Researcher: The target is a bacterial HTH cro/C1-type domain-containing protein: MPEENQVEVSSGNVFADLGLSNPEERLLKAELVRKISEIITNLNLTQVQAAEILGIDQPKVSLLIRGRLSGFSTDRLMDYLNKLGSDVEITVKPKPENRKFAQIIVV

The starting nanobody, numbered sequentially along its chain, is: EVQLVESGGGVVQPGGSLRLSCAASGFTIGDYIMYWYRQAAGIERELIASIFRSGSTNYADSVKGRFTISRDNSENTMYLQMNSLRAEDTGLYYCVKTPSRSGRYYGYEGVWGQGTLVTVSS

Predicted complex (target, then binder):
């Protein structure tokens, strides 16, 4: 049985744990790419086919899938989700009392 | 004006074959991702086959190995060869053009033909 609270109690951000710059942005991009990769796999698309859908070349799809995200803005990644047939829904709510800082969370 | 006209539907026995055609006008068929969808009565439309600008293809698991999408750029026509037909393949078959050359995988925003009926019955 998964323990719901363990994910939210940890730092939850590997980039922050590693001391990297912009850890919240890095995590957000990584989570969006994970969803993009899942959709590509579920649709049985090759990287060449995904490139046609996304309107980018295949080497750029390869960088995306491998997590080389410096060349991709958050806006761009959300546009890719739209092109692959997914809505992106954003919900804003107050920070829980038990967390020190507000966060952007991909669910 | 962009138009898609499907043809080739009909009644066929299980195990039989049909070839559907989609004649395109108003655009060059090879410049776009093109789809075949089907719709059985009371069911949502199902994407069953895609042909990409490169010529590569993709198929739904329900038809993989039995159906073949192709195109003839000189005739500006797309085809769906359907072999080993089953009763569950009965439905309206639509060809669909993506709305732009970069394409969206979703066909809902594209241009749809009127459909051609395929009935598989013993």
């Amino acid at each position: 049985m998964p323990e719901e609270n363990q994910v939210e109690v940890s730092s939850g951000n590997v980039f922050a744990d590693l001391g990297l710059s912009n850890p919240e942005e890095r995590l957000l991009k990584a989570e969006l790419v994970r969803k993009i990769s899942e959709i590509i796999t579920n649709l049985n698309l090759t990287q060449v086919q995904a490139a046609e859908i996304l309107g980018i070349d295949q080497p750029k799809v390869s960088l995306l899938i491998r997590g080389r995200l410096s060349g991709f803005s958050t806006d761009r990644l959300m546009d890719y989700l739209n092109k692959l047939g997914s809505d992106v829904e954003i919900t804003v709510k107050p920070k829980p009392e038990n967390r020190k800082f507000a966060q952007i969370i991909v669910v | 004006e962009v138009q898609l006209v499907e043809s080739g539907g009909g009644v066929v026995q299980p195990g039989g074959s049909l070839r559907l055609s989609c004649a395109a006008s108003g655009f060059t068929i090879g410049d776009y991702i093109m789809y075949w969808y089907r719709q059985a009565a009371g069911i949502e439309r199902e994407l069953i086959a895609s042909i990409f600008r490169s010529g590569s293809t993709n198929y739904a698991d329900s038809v993989k190995g039995r159906f073949t999408i192709s195109r003839d750029n000189s005739e500006n026509t797309m085809y769906l060869q359907m072999n080993s037909l089953r009763a569950e393949d009965t439905g309206l078959y639509y060809c669909v053009k993506t709305p732009s050359r970069s394409g969206r995988y979703y066909g809902y925003e594209g241009v749809w033909g009127q459909g051609t009926l395929v009935t598989v019955s013993s």

Modeller: Every structure and binding outcome here is computed rather than measured.

Researcher: The first round is N58→A + S102→D. In the binder's CDR2, N58 hydrogen-bonds to target Q49 and the backbone of target N44, while S102 in CDR3 grazes target E52, I53 and G55. Is this variant predicted to be a poorer binder than the start?

Modeller: No, a better one, and it becomes the reference. A58 only brushes the target, and D102 has no steady contact. The pose shifts: binder L47 and F52 settle against target L43 and L45 respectively, and the binder's Y59 backbone bonds to target N44. Binder S54 loses its bonds to target E52, and binder Y105 leaves target L43. A smaller residue 58 may allow this seating, though neither mutation is tested alone.

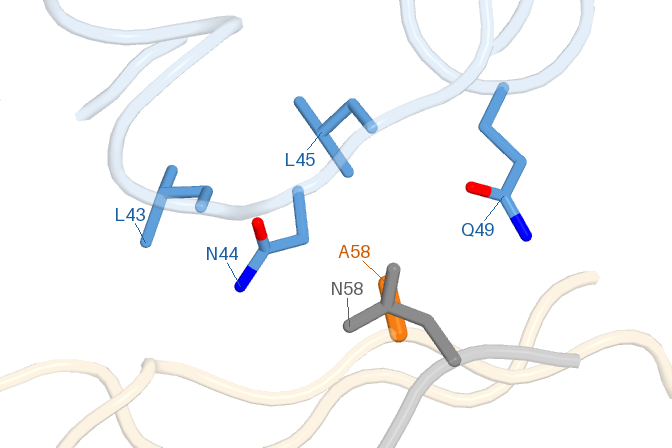
N58→A beside target L43, N44, L45 and Q49, with the old side chain gray, the new one orange and target residues blue. The close-ups each come from a single predicted structure, whose polar contacts are dashed; some don't hold up in repeat predictions, and the text doesn't count them.

Researcher: Next is Y59→F + T98→Y. Y59 has that backbone bond, and T98 has no stable contact. True or false: predicted binding falls below the reference.

Modeller: False; it is about as good, and the reference stays. F59 keeps the bond, which needs no side-chain hydroxyl. Y98 lies against target I53 and bonds to its backbone, and binder R101 meets target K83. Why these additions bring no gain is unclear.

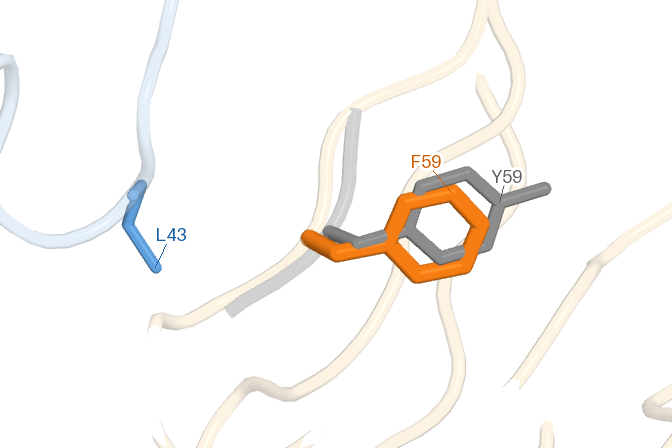
Y59→F beside target L43.

Researcher: In S56→K + G103→K, S56 starts with a hydrogen bond to target Q49, and G103 with no steady partner. Should this variant bind worse?

Modeller: Yes, far worse in the prediction, with no reliable pose. Lysine may be too long to replace serine's short-range bond, but K103 could also disturb CDR3.

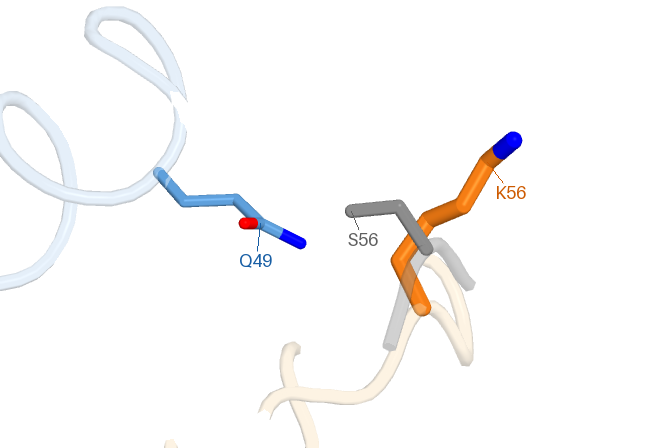
S56→K beside target Q49.

Researcher: Y59→F + E109→Y changes the residue whose backbone bonds to target N44, plus a glutamate with no lasting contact. Is it likely to make the binder stickier?

Modeller: No, likely much less sticky, and the complex cannot be modelled with confidence. F59 is tolerated alongside Y98, so the combination may matter, but the contacts offer no explanation.

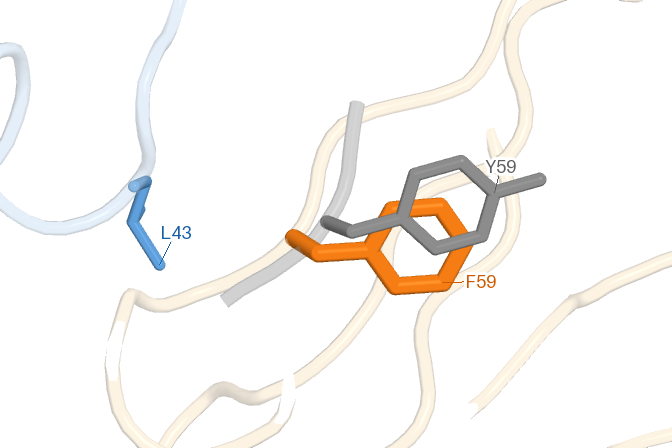
Y59→F near target L43.

Researcher: Take Y35→M + Y108→T. Y35 in CDR1 skims target I53 and K83, and Y108 rests on that same lysine. Is this a poorer binder in the model?

Modeller: No, an equivalent one, so the reference stands. Neither new residue holds a contact. The pose moves, binder I33 comes off target I53, and binder R104 reaches target K83, perhaps making up for the lost ring.

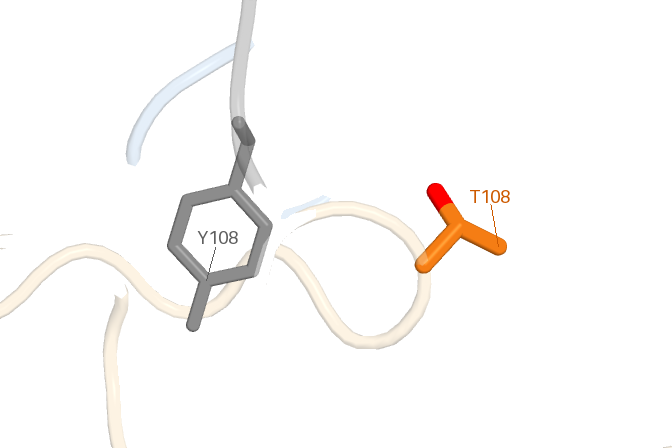
Y108→T, with the old binder laid onto the new pose and no target residue close enough to draw.

Researcher: Now A58→N + S100→K. A58 lightly touches target L43, N44, L45 and Q49, while S100 has no steady contact. True or false: the binder is expected to lose ground.

Modeller: True, it is predicted to bind less well, and its placement is uncertain. That fits a preference for alanine over the larger, polar asparagine, though K100 may contribute.

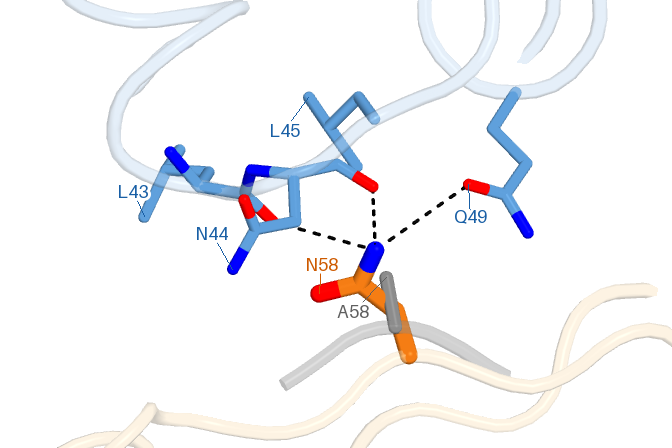
A58→N among target L43, N44, L45 and Q49.

Researcher: For I33→K + Y59→L, I33 sits against target E52 and I53, and the Y59 backbone bonds to target N44. Should we expect weaker binding?

Modeller: Yes, weaker than the reference is predicted. Both new residues keep those contacts, and binder D61 adds packing with target N42, so lost contacts don't explain it. One possibility is the cost of putting a charge beside the target's nonpolar I53.

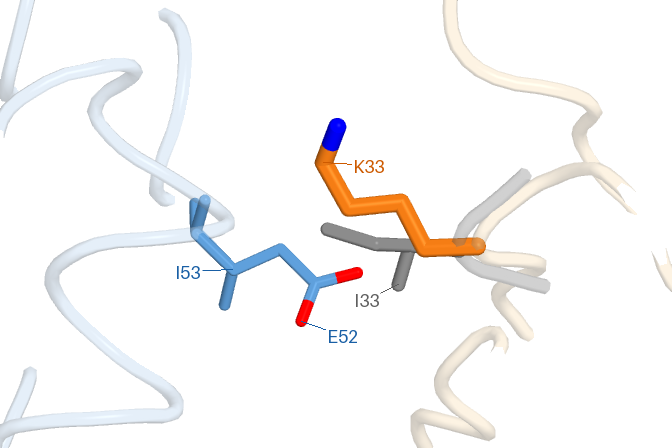
I33→K beside target E52 and I53.

Researcher: T98→Y + E109→Y replaces two CDR3 residues that have no stable hold on the target. Is the binder likely to be stickier?

Modeller: Yes, likely stickier, and this is the new reference. Y98 again covers target I53 and bonds to its backbone, a double role suited to a ring bearing a hydroxyl. Y109 has no steady contact. Neither mutation brings a gain when paired with F59, so they may need each other, or F59 may carry a hidden cost.

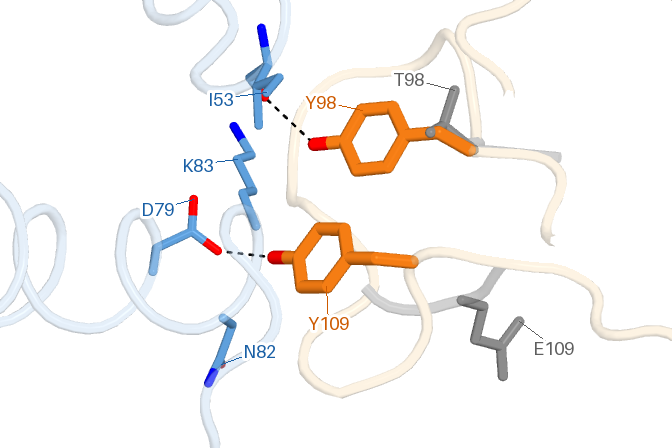
T98→Y + E109→Y with target I53, D79, N82 and K83.

Researcher: Then Y35→F + P99→D. Y35 just grazes target I53, and P99 has no regular partner. Is the variant computed to be a poorer binder?

Modeller: No, a better one, and it takes over as the reference. F35 now packs against target I53, plausibly because a ring without a hydroxyl suits that nonpolar side chain. D99 makes no steady contact but might reshape CDR3, so the credit is unresolved. Binder R104 gains a salt bridge to target D75, and binder D61 meets target N42. Binder E44 also comes near target D87, a potentially repulsive pairing.

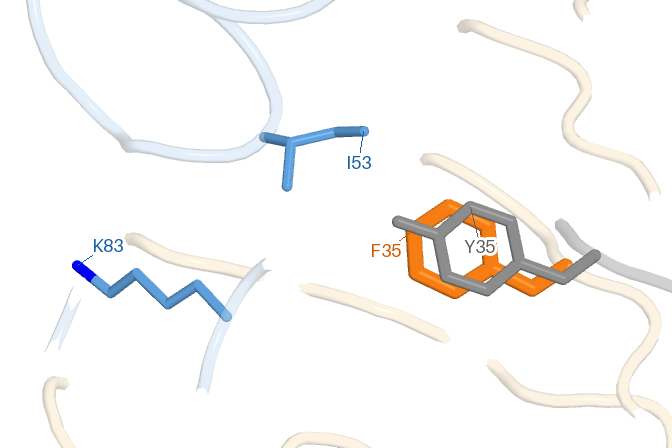
Y35→F with target I53 and K83.

Researcher: Consider I33→F + Y109→N. I33 leans on target E52 and I53. In this reference, Y109 hydrogen-bonds to target D79 and lies along target N82 and K83. True or false: predicted binding drops.

Modeller: True, and steeply, leaving no dependable pose. Phenylalanine may crowd position 33, and asparagine probably cannot span the helix surface that tyrosine covers. Either could be responsible.

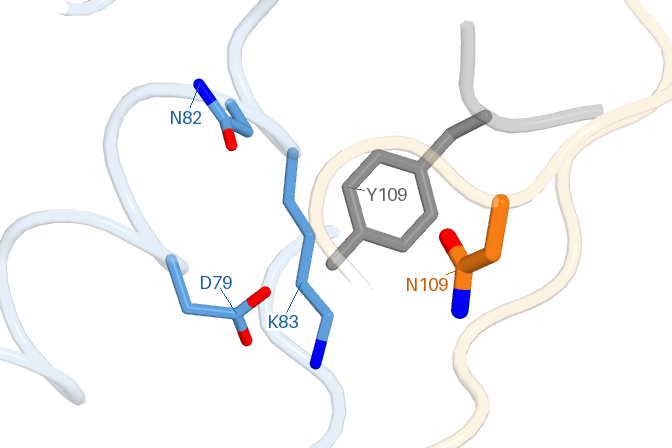
Y109→N beside target D79, N82 and K83.

Researcher: With R53→Y + S56→P, the binder's R53 starts in a salt bridge with target E52, and its S56 bonded to target Q49. Should this one bind worse?

Modeller: Yes, it is predicted to be far worse, and no convincing complex emerges. Tyrosine lacks the charge for that bridge, while proline lacks serine's hydroxyl and restricts the backbone, so both may undermine CDR2.

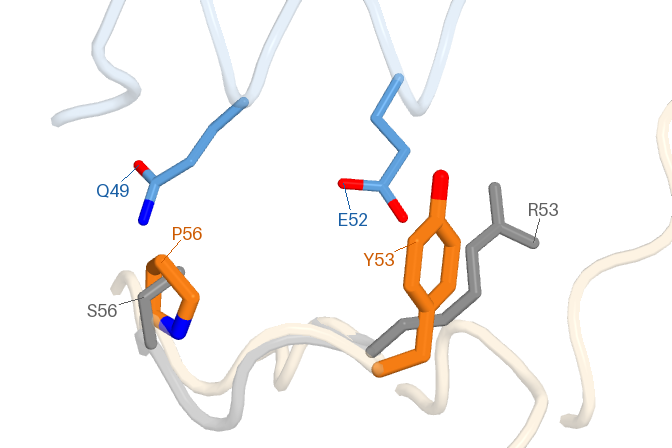
R53→Y + S56→P laid onto the earlier design's pose, with target Q49 and E52.

Researcher: What about A58→N + Y98→P? A58 brushes target residues 43 to 45 and Q49. Y98 bonds to the target's I53 backbone and presses on its I53 and K83. Is that likely stickier?

Modeller: No, likely far less sticky, with no trustworthy placement. Proline offers neither tyrosine's reach nor its hydroxyl, which may compound the suspected cost of asparagine at 58.

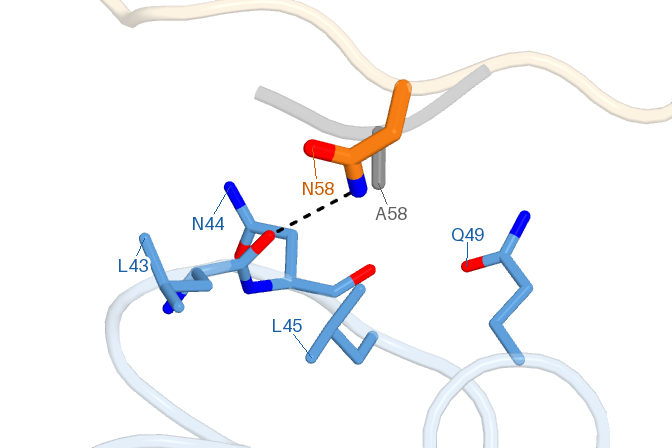
A58→N beside target L43, N44, L45 and Q49.

Researcher: S56→R + A58→V alters the serine bonded to target Q49 and the alanine that skims it. Is this predicted to be a poorer binder?

Modeller: Yes, much poorer, and the pose is unresolved. Both mutations add bulk near target Q49, which suggests that this part of CDR2 has little spare room.

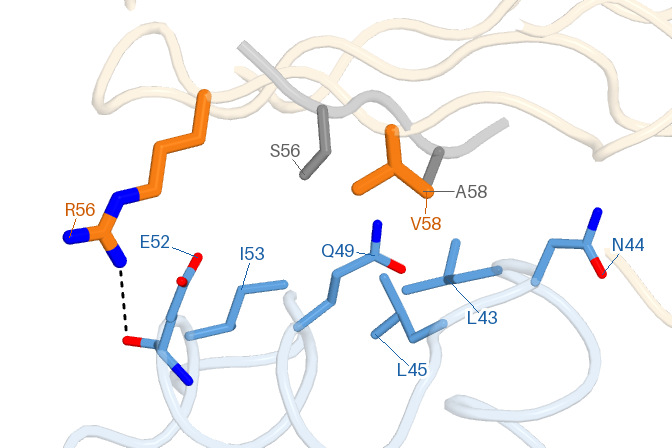
S56→R + A58→V with target L43, N44, L45, Q49, E52 and I53.

Researcher: Next comes F52→N + Y109→W. Binder F52 covers target L45, Q49, E52 and I53, while Y109 engages target D79, N82 and K83. True or false: modelled binding no longer matches the reference.

Modeller: True, it is predicted to bind far less well, without a credible pose. Asparagine gives up a broad nonpolar face, and tryptophan is larger than tyrosine and lacks its hydroxyl. Either change might loosen the fit.

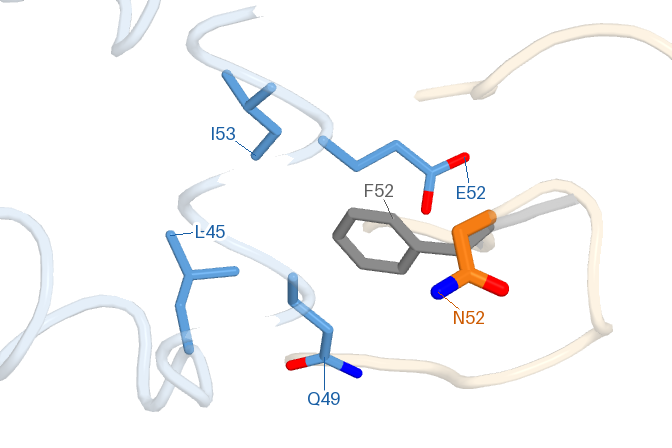
F52→N laid onto the earlier design's pose, with target L45, Q49, E52 and I53.

Researcher: In A58→N + Y98→R, A58 again starts in light contact around target N44, and Y98 against target I53 and K83. Should we expect worse binding?

Modeller: Yes, far worse by prediction, with no clear binding mode. Arginine would bring positive charge near target K83, which may be unfavorable. Every return to N58 also accompanies a decline, though always with a second mutation.

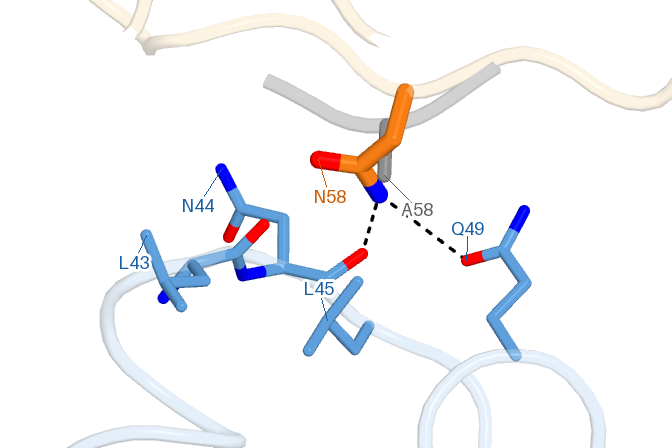
A58→N with target L43, N44, L45 and Q49.

Researcher: Now F52→S + T57→S. F52 spans target L45, Q49, E52 and I53, and the T57 backbone bonds to target Q49. Is this likely to be stickier?

Modeller: No, likely much less sticky, and the binder finds no reliable position. Serine could in principle keep a backbone bond at 57, so losing the ring at 52 is the likelier cause.

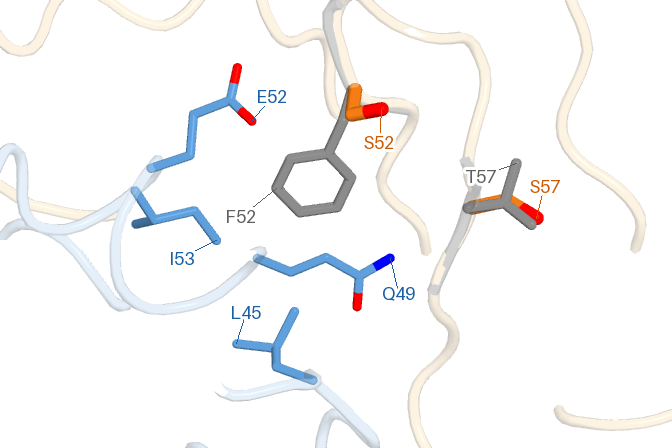
F52→S + T57→S laid onto the earlier design's pose, with target L45, Q49, E52 and I53.

Researcher: F52→W + Y98→L changes two rings that both rest on target I53. Is the variant a poorer binder in the prediction?

Modeller: Yes, far poorer, with a pose too uncertain to read. Being hydrophobic is apparently not enough: tryptophan may overfill the site, and leucine has no side-chain group to bond to the target's I53 backbone.

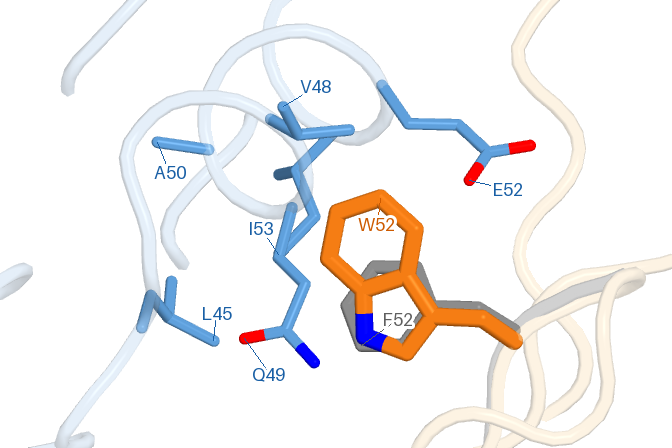
F52→W with target L45, V48, Q49, A50, E52 and I53.

Researcher: Which design is best overall?

Modeller: The one from round nine, carrying Y35→F + N58→A + T98→Y + P99→D + S102→D + E109→Y. It is predicted to bind far better than the start, with moderate confidence in its interface.

Its sequence is: EVQLVESGGGVVQPGGSLRLSCAASGFTIGDYIMFWYRQAAGIERELIASIFRSGSTAYADSVKGRFTISRDNSENTMYLQMNSLRAEDTGLYYCVKYDSRDGRYYGYYGVWGQGTLVTVSS

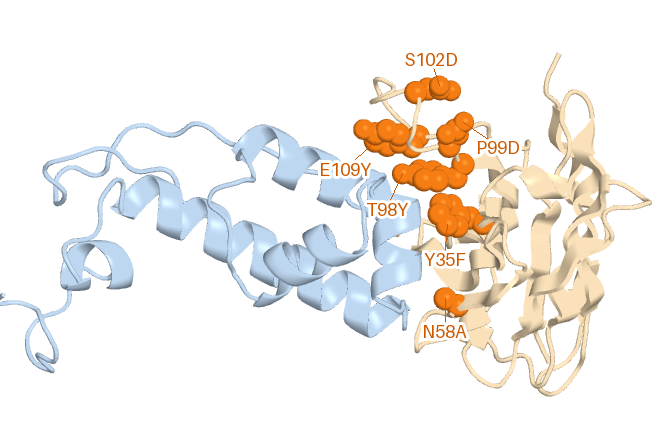
The whole final complex, with the target pale blue, the binder pale orange and side chains that differ from the start as orange spheres.

Researcher: What does this target want from a binder?

Modeller: The predictions favor a close nonpolar fit around target I53, supplied by binder I33, F35, F52 and Y98, with that tyrosine also bonding to the target backbone. Near target Q49 they favor small side chains: serine at binder position 56 for its hydrogen bond, and alanine at 58. The backbones of binder T57, Y59 and D61 bond to target Q49, N44 and N42 respectively, and binder L47 covers target L43.

Arginines suit the acidic patches, with binder R53 pairing with target E52, and binder R104 with target D75 and D79. Binder Y109 adds a bond to target D79 and a ring against target N82 and K83.

The predictions argue against bulk at binder positions 56 and 58, lysine or phenylalanine at 33, shrinking or enlarging F52, and giving up R53, Y98 or Y109. Since every round changes two residues, each single-position preference remains an inference.